The target is a cupin type-2 domain-containing protein from the TACK group of archaea, or possibly one domain of it. Its site is a largely hydrophobic surface of strands and loops, met here by a 75-residue minibinder with three helices and a short strand.

Target sequence: MKALGELFNIFNKPEYVVRPGIRLRPIYYTDVFMVILFVIEDEVPLHRHLSIQFGLILDGEAIFKIGDREFKVSGNTFYYIPSNVEHSVKVLKKPLYALDFFIPPREDYMKYFKNRSSL

Starting binder: MTEEEKELEKMLKAHEKVGKKMMPIEIDFSGFSKEQLLEFIRGILGEFIDAMVELGMDKERLYKERDELFNELAN

Here is the predicted structure of the unmutated complex.
């Protein structure tokens, strides 16, 4: 954690609760891509979305299910989730810090970028 | 089909084309520094930016925005 904070200035961004056990920090967005730091305590239930997603696990451990594939992730694991492919996360060592990129931006997360600090 | 729906489809097709280059679903970079990981991700974003530039978006703006992001991530 301390090493990540020294190399990544992402912990200066405000943090929002999406739902119990799932928090996020909005990092950056353009009309092409959106970048979010997720902090996950237990799980992300099975879901899908139109945006492609790729990301990097910064800390923690989890089991990712992406489509029919299941694999363990930990620090320095890169992953890619194609458009509309179902996926879920079960955290093994909490919290899981995932730096996620969405292309195009997720409309449902845009509200977290439009607070007073991000105007 | 509306203009907004047409534009979204174009963007999704461009992103799918880039995504096929990244068909490995996961890669373990144990042993890589955080700087090396950021450079890998920076390169991936460059591929998506290039696809959008071919669709008519402004190359200089998009690469400037990528640079701003990675300056924030690195510091």

All structures and binding outcomes here are computed predictions, not laboratory measurements. Every swap is in the binder, and each variant is made from, and compared with, the best design so far.

Binder Ser30, in a loop, only grazes target Asn76. Is Ser30Gln predicted to be beneficial, detrimental or neutral? Neutral, and it is not kept. Glutamine makes no more of Asn76 than serine does. The salt bridge from binder Glu26 to target Arg69 disappears, apparently at little cost.

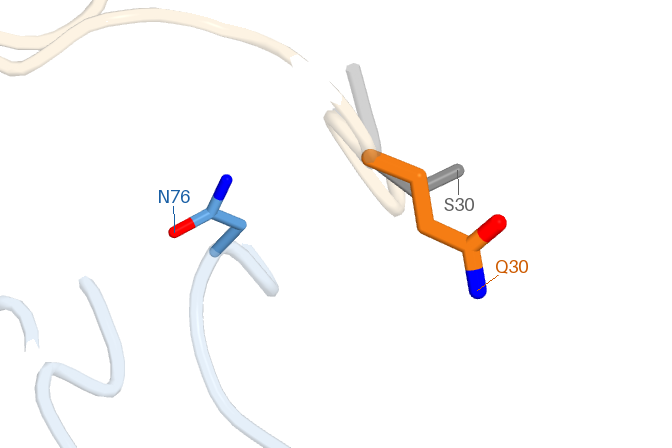
Ser30Gln beside target Asn76, with the old side chain gray, the new one orange and target residues blue. In every panel, a dashed line is a polar contact in that particular model; the text follows the consensus of the predictions, so the two can differ.

Leu62, in the binder's third helix, rests against target Val32. After Leu62Tyr, does the modelled binder attach better? No, it attaches far less well, and leucine stays. The model cannot place this variant reliably, so its contacts are unknown. A large ring with a hydroxyl may not fit where leucine sits.

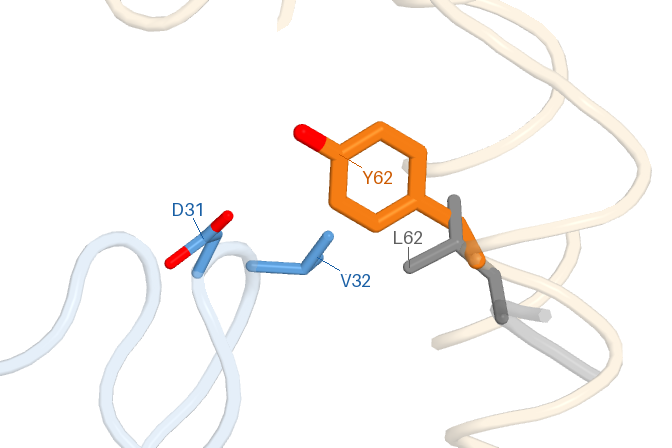
Leu62Tyr with target Asp31 and Val32.

Binder loop residue Phe29 touches target Phe78 and makes a backbone hydrogen bond with Asn76. Does Phe29Leu make the predicted association less stable? No, it becomes more stable, and the swap is carried forward. Leucine keeps the hydrogen bond and leans against Asn76, while binder Ile41 gains contact with target Phe54 and Leu56. The smaller side chain may let the neighboring helix settle closer.

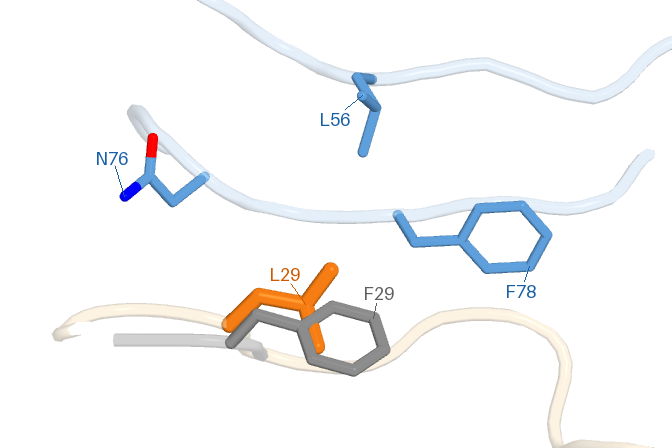
Phe29Leu with target Leu56, Asn76 and Phe78.

His15, in the binder's first helix, touches target Ile52, and Ile41, in the second, meets target Phe54, Leu56, Phe78 and Phe101. If the binder carried His15Asp/Ile41Leu, would its predicted binding get stronger? Yes, and both swaps are kept. Asp15 stays against Ile52 and adds hydrogen bonds to target Tyr80 and the Ser83 backbone. Leu41 holds the same hydrophobic patch, except for Phe54. Either new polar contacts or a better-fitting shape could be responsible, and neither swap is tried alone.

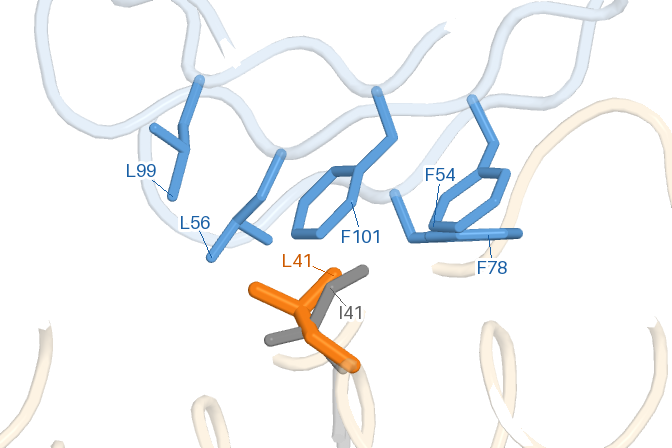
Ile41Leu among target Phe54, Leu56, Phe78, Leu99 and Phe101.

Ile44, in the binder's second helix, lies against target Phe54 and Phe78. Can Ile44Ser be expected to help engage the target? No, it is strongly detrimental in the model and is dropped. Serine still reaches both rings, but a small polar group probably covers them poorly. Binder Lys20 also loses its contacts with target Tyr80 and Pro82.

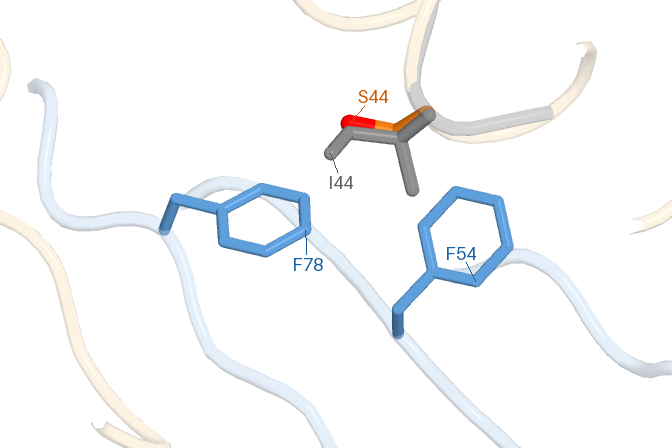
Ile44Ser with target Phe54 and Phe78.

Back in the binder's loop, Ser30 still just brushes target Asn76. Which label fits the prediction for Ser30Leu: beneficial, detrimental or neutral? Detrimental, so serine stays. Leucine hardly reaches Asn76 either, and binder Lys20 and Met23 lose target contacts. Since glutamine is tolerated here, the trouble may be a greasy side chain with nothing to bury itself against.

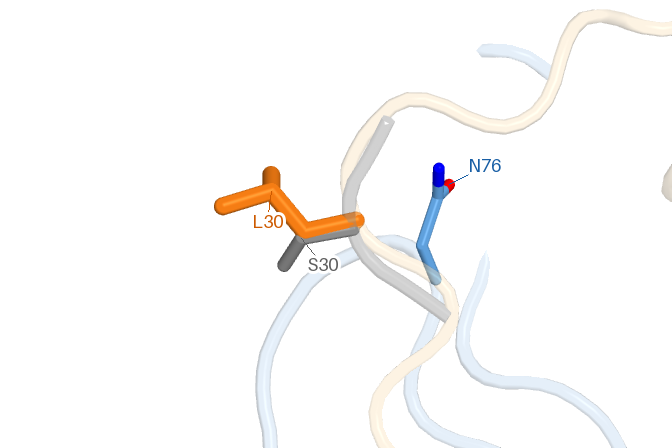
Ser30Leu beside target Asn76.

Met11, in the binder's first helix, touches target Val32, Ile103 and Pro104. After Met11Ile, is the binder predicted to attach better? Yes, and this becomes the best design so far. Isoleucine keeps the same partners, while binder Leu12 gains target Pro104 and binder Asp15 gains Ile103. A shorter, stiffer side chain may seat the helix more snugly. Asp15 loses its hydrogen bonds to target Tyr80 and Ser83, so these seem dispensable.

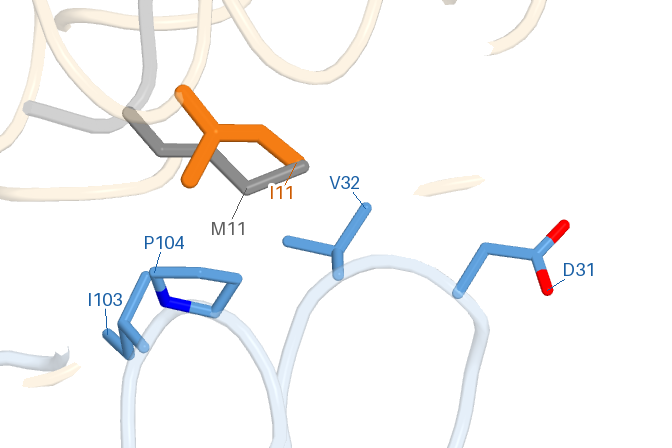
Met11Ile with target Asp31, Val32, Ile103 and Pro104.

Binder Leu29 now touches both target Asn76 and Phe78, and retains its backbone hydrogen bond with Asn76. Does Leu29Ser make the modelled association less stable? Yes, and leucine is retained. Serine preserves the Asn76 contacts but loses Phe78. Taken with the earlier phenylalanine, this suggests that the position suits a medium-sized hydrophobic side chain.

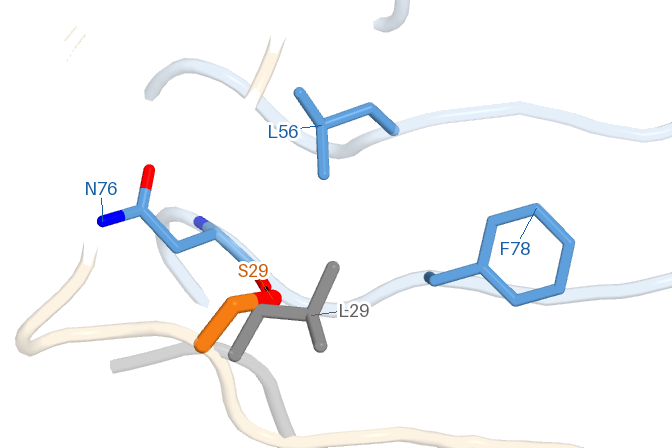
Leu29Ser with target Leu56, Asn76 and Phe78.

Leu38, in the binder's second helix, sits against target Phe8, and Leu73, in the third, makes a backbone hydrogen bond with target Asn9. With Leu38Phe/Leu73Ile, would the computed binding get stronger? No, it would weaken sharply, and neither swap is kept. Phe38 still meets Phe8, and Ile73 keeps the hydrogen bond while adding target Phe8 and Ile10. Binder Lys34, however, loses its hydrogen bond to the target's Leu7 backbone. Crowding around Phe8 is plausible, but the blame cannot be assigned to either swap.

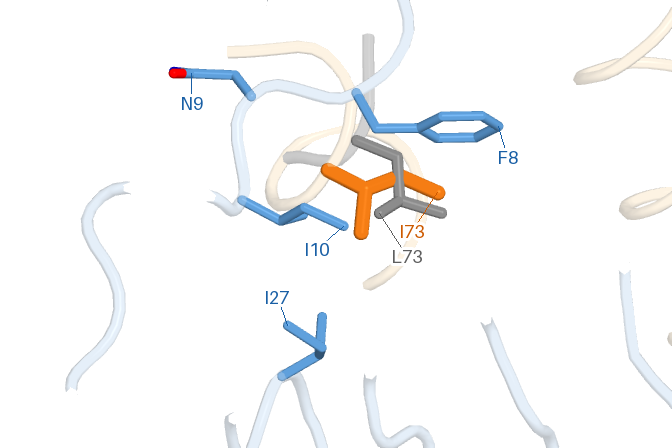
Leu73Ile with target Phe8, Asn9, Ile10 and Ile27.

Leu69, in the binder's third helix, nestles among target Tyr28, Phe33, Val35 and Phe101. Can Leu69Phe be regarded as beneficial for predicted engagement? No, it is highly detrimental and is set aside. The ring keeps those neighbors and adds target Ile27, but binder residues 11, 12 and 15 lose contact with target Val32, Pro104 and Ile103, respectively. Extra bulk in an already filled pocket may shift the whole binder.

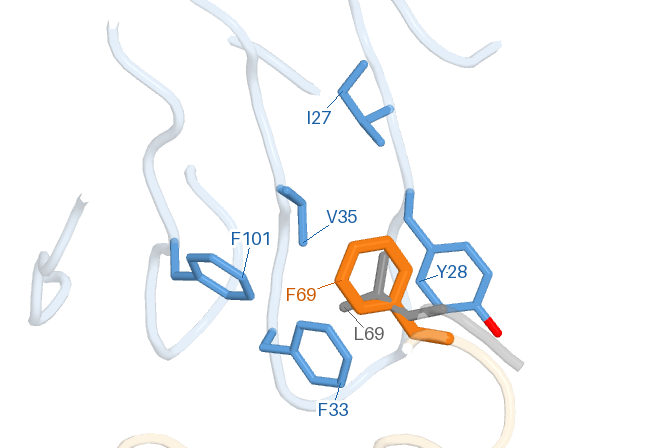
Leu69Phe among target Ile27, Tyr28, Phe33, Val35 and Phe101.

Binder Leu73 holds target Asn9 through a hydrogen bond between their backbones. Does the model make Leu73Ser beneficial, detrimental or neutral? Detrimental, by a wide margin, so leucine stays. Serine has no lasting contact with the target. Although the lost bond uses only backbone atoms, the leucine side chain may hold the end of the helix in position to form it.

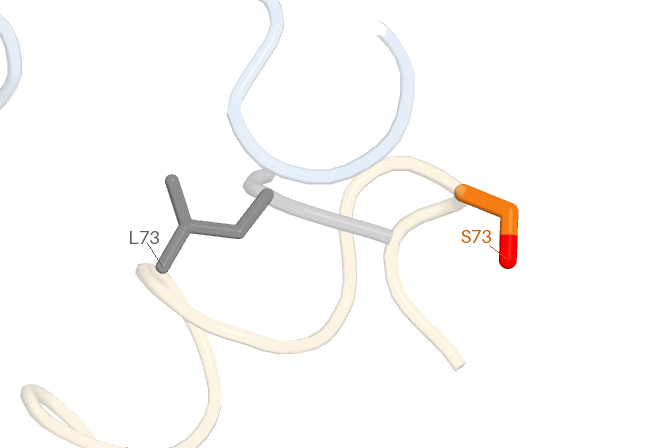
Leu73Ser, with the earlier binder laid onto the new pose and no target residue near enough to draw.

Binder loop residue Phe32 only skims target Asn76. After Phe32Asn, does the modelled binder attach better? No, it attaches less well, and the swap is dropped. Asparagine is just as marginal at the interface, but binder Leu29 loses target Phe78. The ring may support the binder's own loop, an indirect role that target contacts cannot confirm.

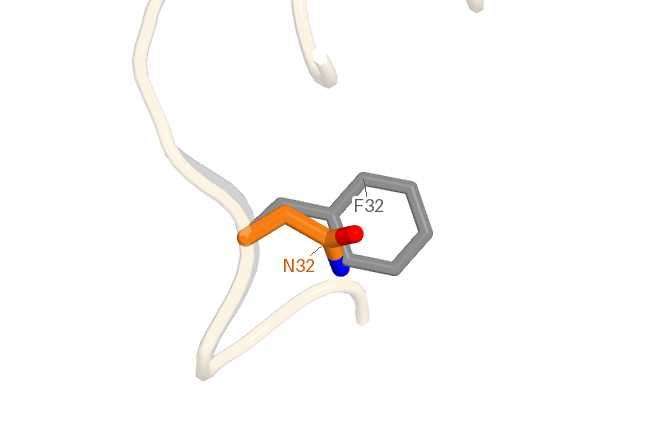
Phe32Asn, with no target residue near enough to draw.

Phe48, in the binder's second helix, spans target Ile52, Phe54 and Ile103. Does Phe48Ile make the predicted association less stable? Yes, much less stable, and phenylalanine stays. Isoleucine keeps Phe54 and Ile103 but misses Ile52, and the binder's first helix loses some hydrophobic contacts. A compact branched group probably cannot cover the area that a flat ring does.

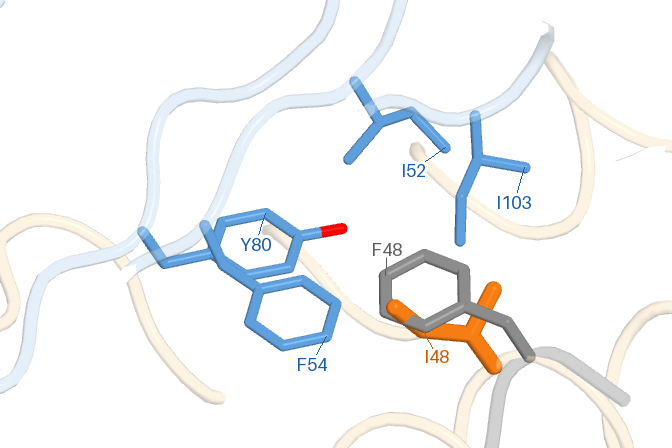
Phe48Ile with target Ile52, Phe54, Tyr80 and Ile103.

Leu8, in the binder's first helix, touches target Pro104, while Glu26, on its strand, forms a salt bridge with target Arg69 and touches Phe71. If the binder carried Leu8Phe/Glu26Met, would its predicted binding get stronger? No, it would stay about the same, and neither swap is adopted. Phe8 adds target Leu50, and Met26 keeps Phe71 while trading the salt bridge for contact with target Thr77. Gains and losses may cancel, or both positions may simply be tolerant.

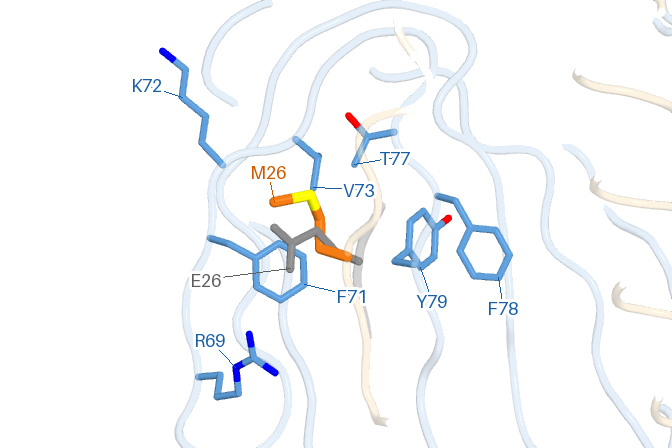
Glu26Met with target Arg69, Phe71, Lys72, Val73, Thr77, Phe78 and Tyr79.

In the binder's third helix, Glu65 touches target Thr30 and Phe33 and makes a backbone hydrogen bond to Tyr28, and Glu72 makes one to target Asn9. Can Glu65Asp/Glu72Leu be expected to benefit engagement? No, it is predicted to be detrimental, and both glutamates stay. Asp65 keeps the old contacts but sits near the like-charged target Asp31. Leu72 loses the hydrogen bond and only brushes the surface. Repulsion, the lost bond or both could explain the decline.

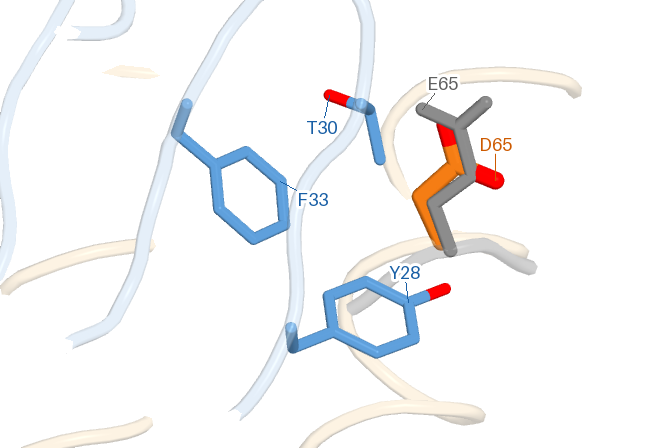
Glu65Asp with target Tyr28, Thr30 and Phe33.

Binder Phe48 still bridges target Ile52, Phe54 and Ile103. Is Phe48Met predicted to be beneficial, detrimental or neutral? Severely detrimental, and it is not kept. Methionine retains only Ile103, and the binder's first helix again loses hydrophobic contacts. As with isoleucine, hydrophobic character alone seems a poor substitute for the ring's breadth and rigidity.

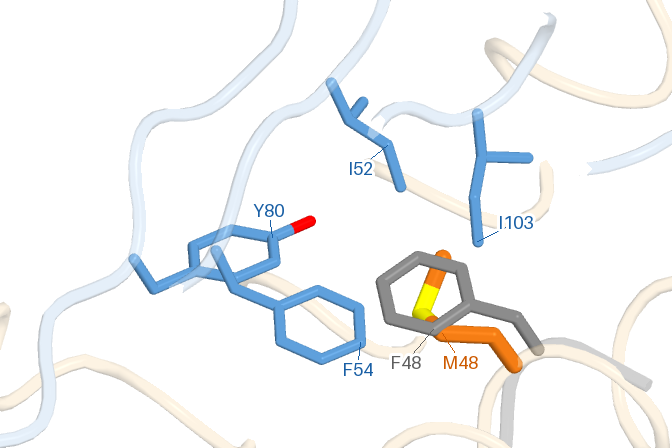
Phe48Met with target Ile52, Phe54, Tyr80 and Ile103.

The best design overall carries Met11Ile/His15Asp/Phe29Leu/Ile41Leu. It is predicted to bind far better than the starting binder, with a confidently modelled interface.

Final binder: MTEEEKELEKILKADEKVGKKMMPIEIDLSGFSKEQLLEFLRGILGEFIDAMVELGMDKERLYKERDELFNELAN

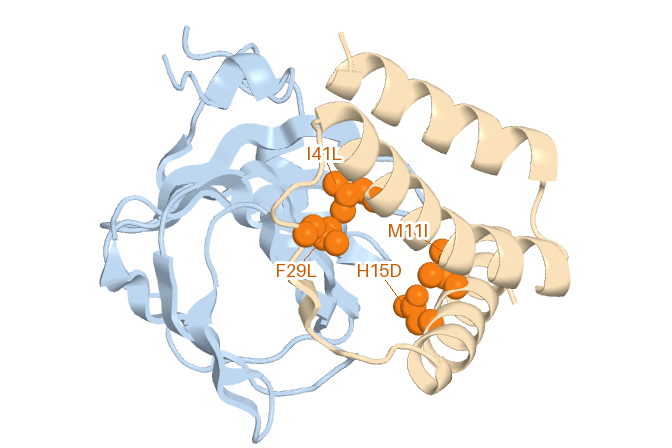
The final complex, with the target pale blue, the binder pale orange and side chains that differ from the start as orange spheres.

The predictions favor closely fitted hydrophobic side chains against this target. On the binder, that means an aromatic ring at 48 across target Ile52, Phe54 and Ile103, isoleucine at 44 against Phe54 and Phe78, and leucine at 69 in the pocket by Tyr28 and Phe33. Isoleucine at 11 and leucines at 29 and 62 suit the surrounding patches, while Asp15 and Leu41 are supported only as a pair. Backbone hydrogen bonds from binder residues 25, 27 and 29 to target Tyr80, Phe78 and Asn76 secure one edge of the site. Those from Glu65, Glu72 and Leu73 to target Tyr28 and Asn9 secure another, and the Arg69 salt bridge appears optional.

The predictions argue against aromatic bulk at binder positions 62 and 69, serine at 29, 44 or 73, and giving up the rings at 32 or 48. They favor keeping position 30 polar and, less certainly, keeping negative charge away from target Asp31. Throughout, a side chain's fit appears to matter more than how many target residues it reaches.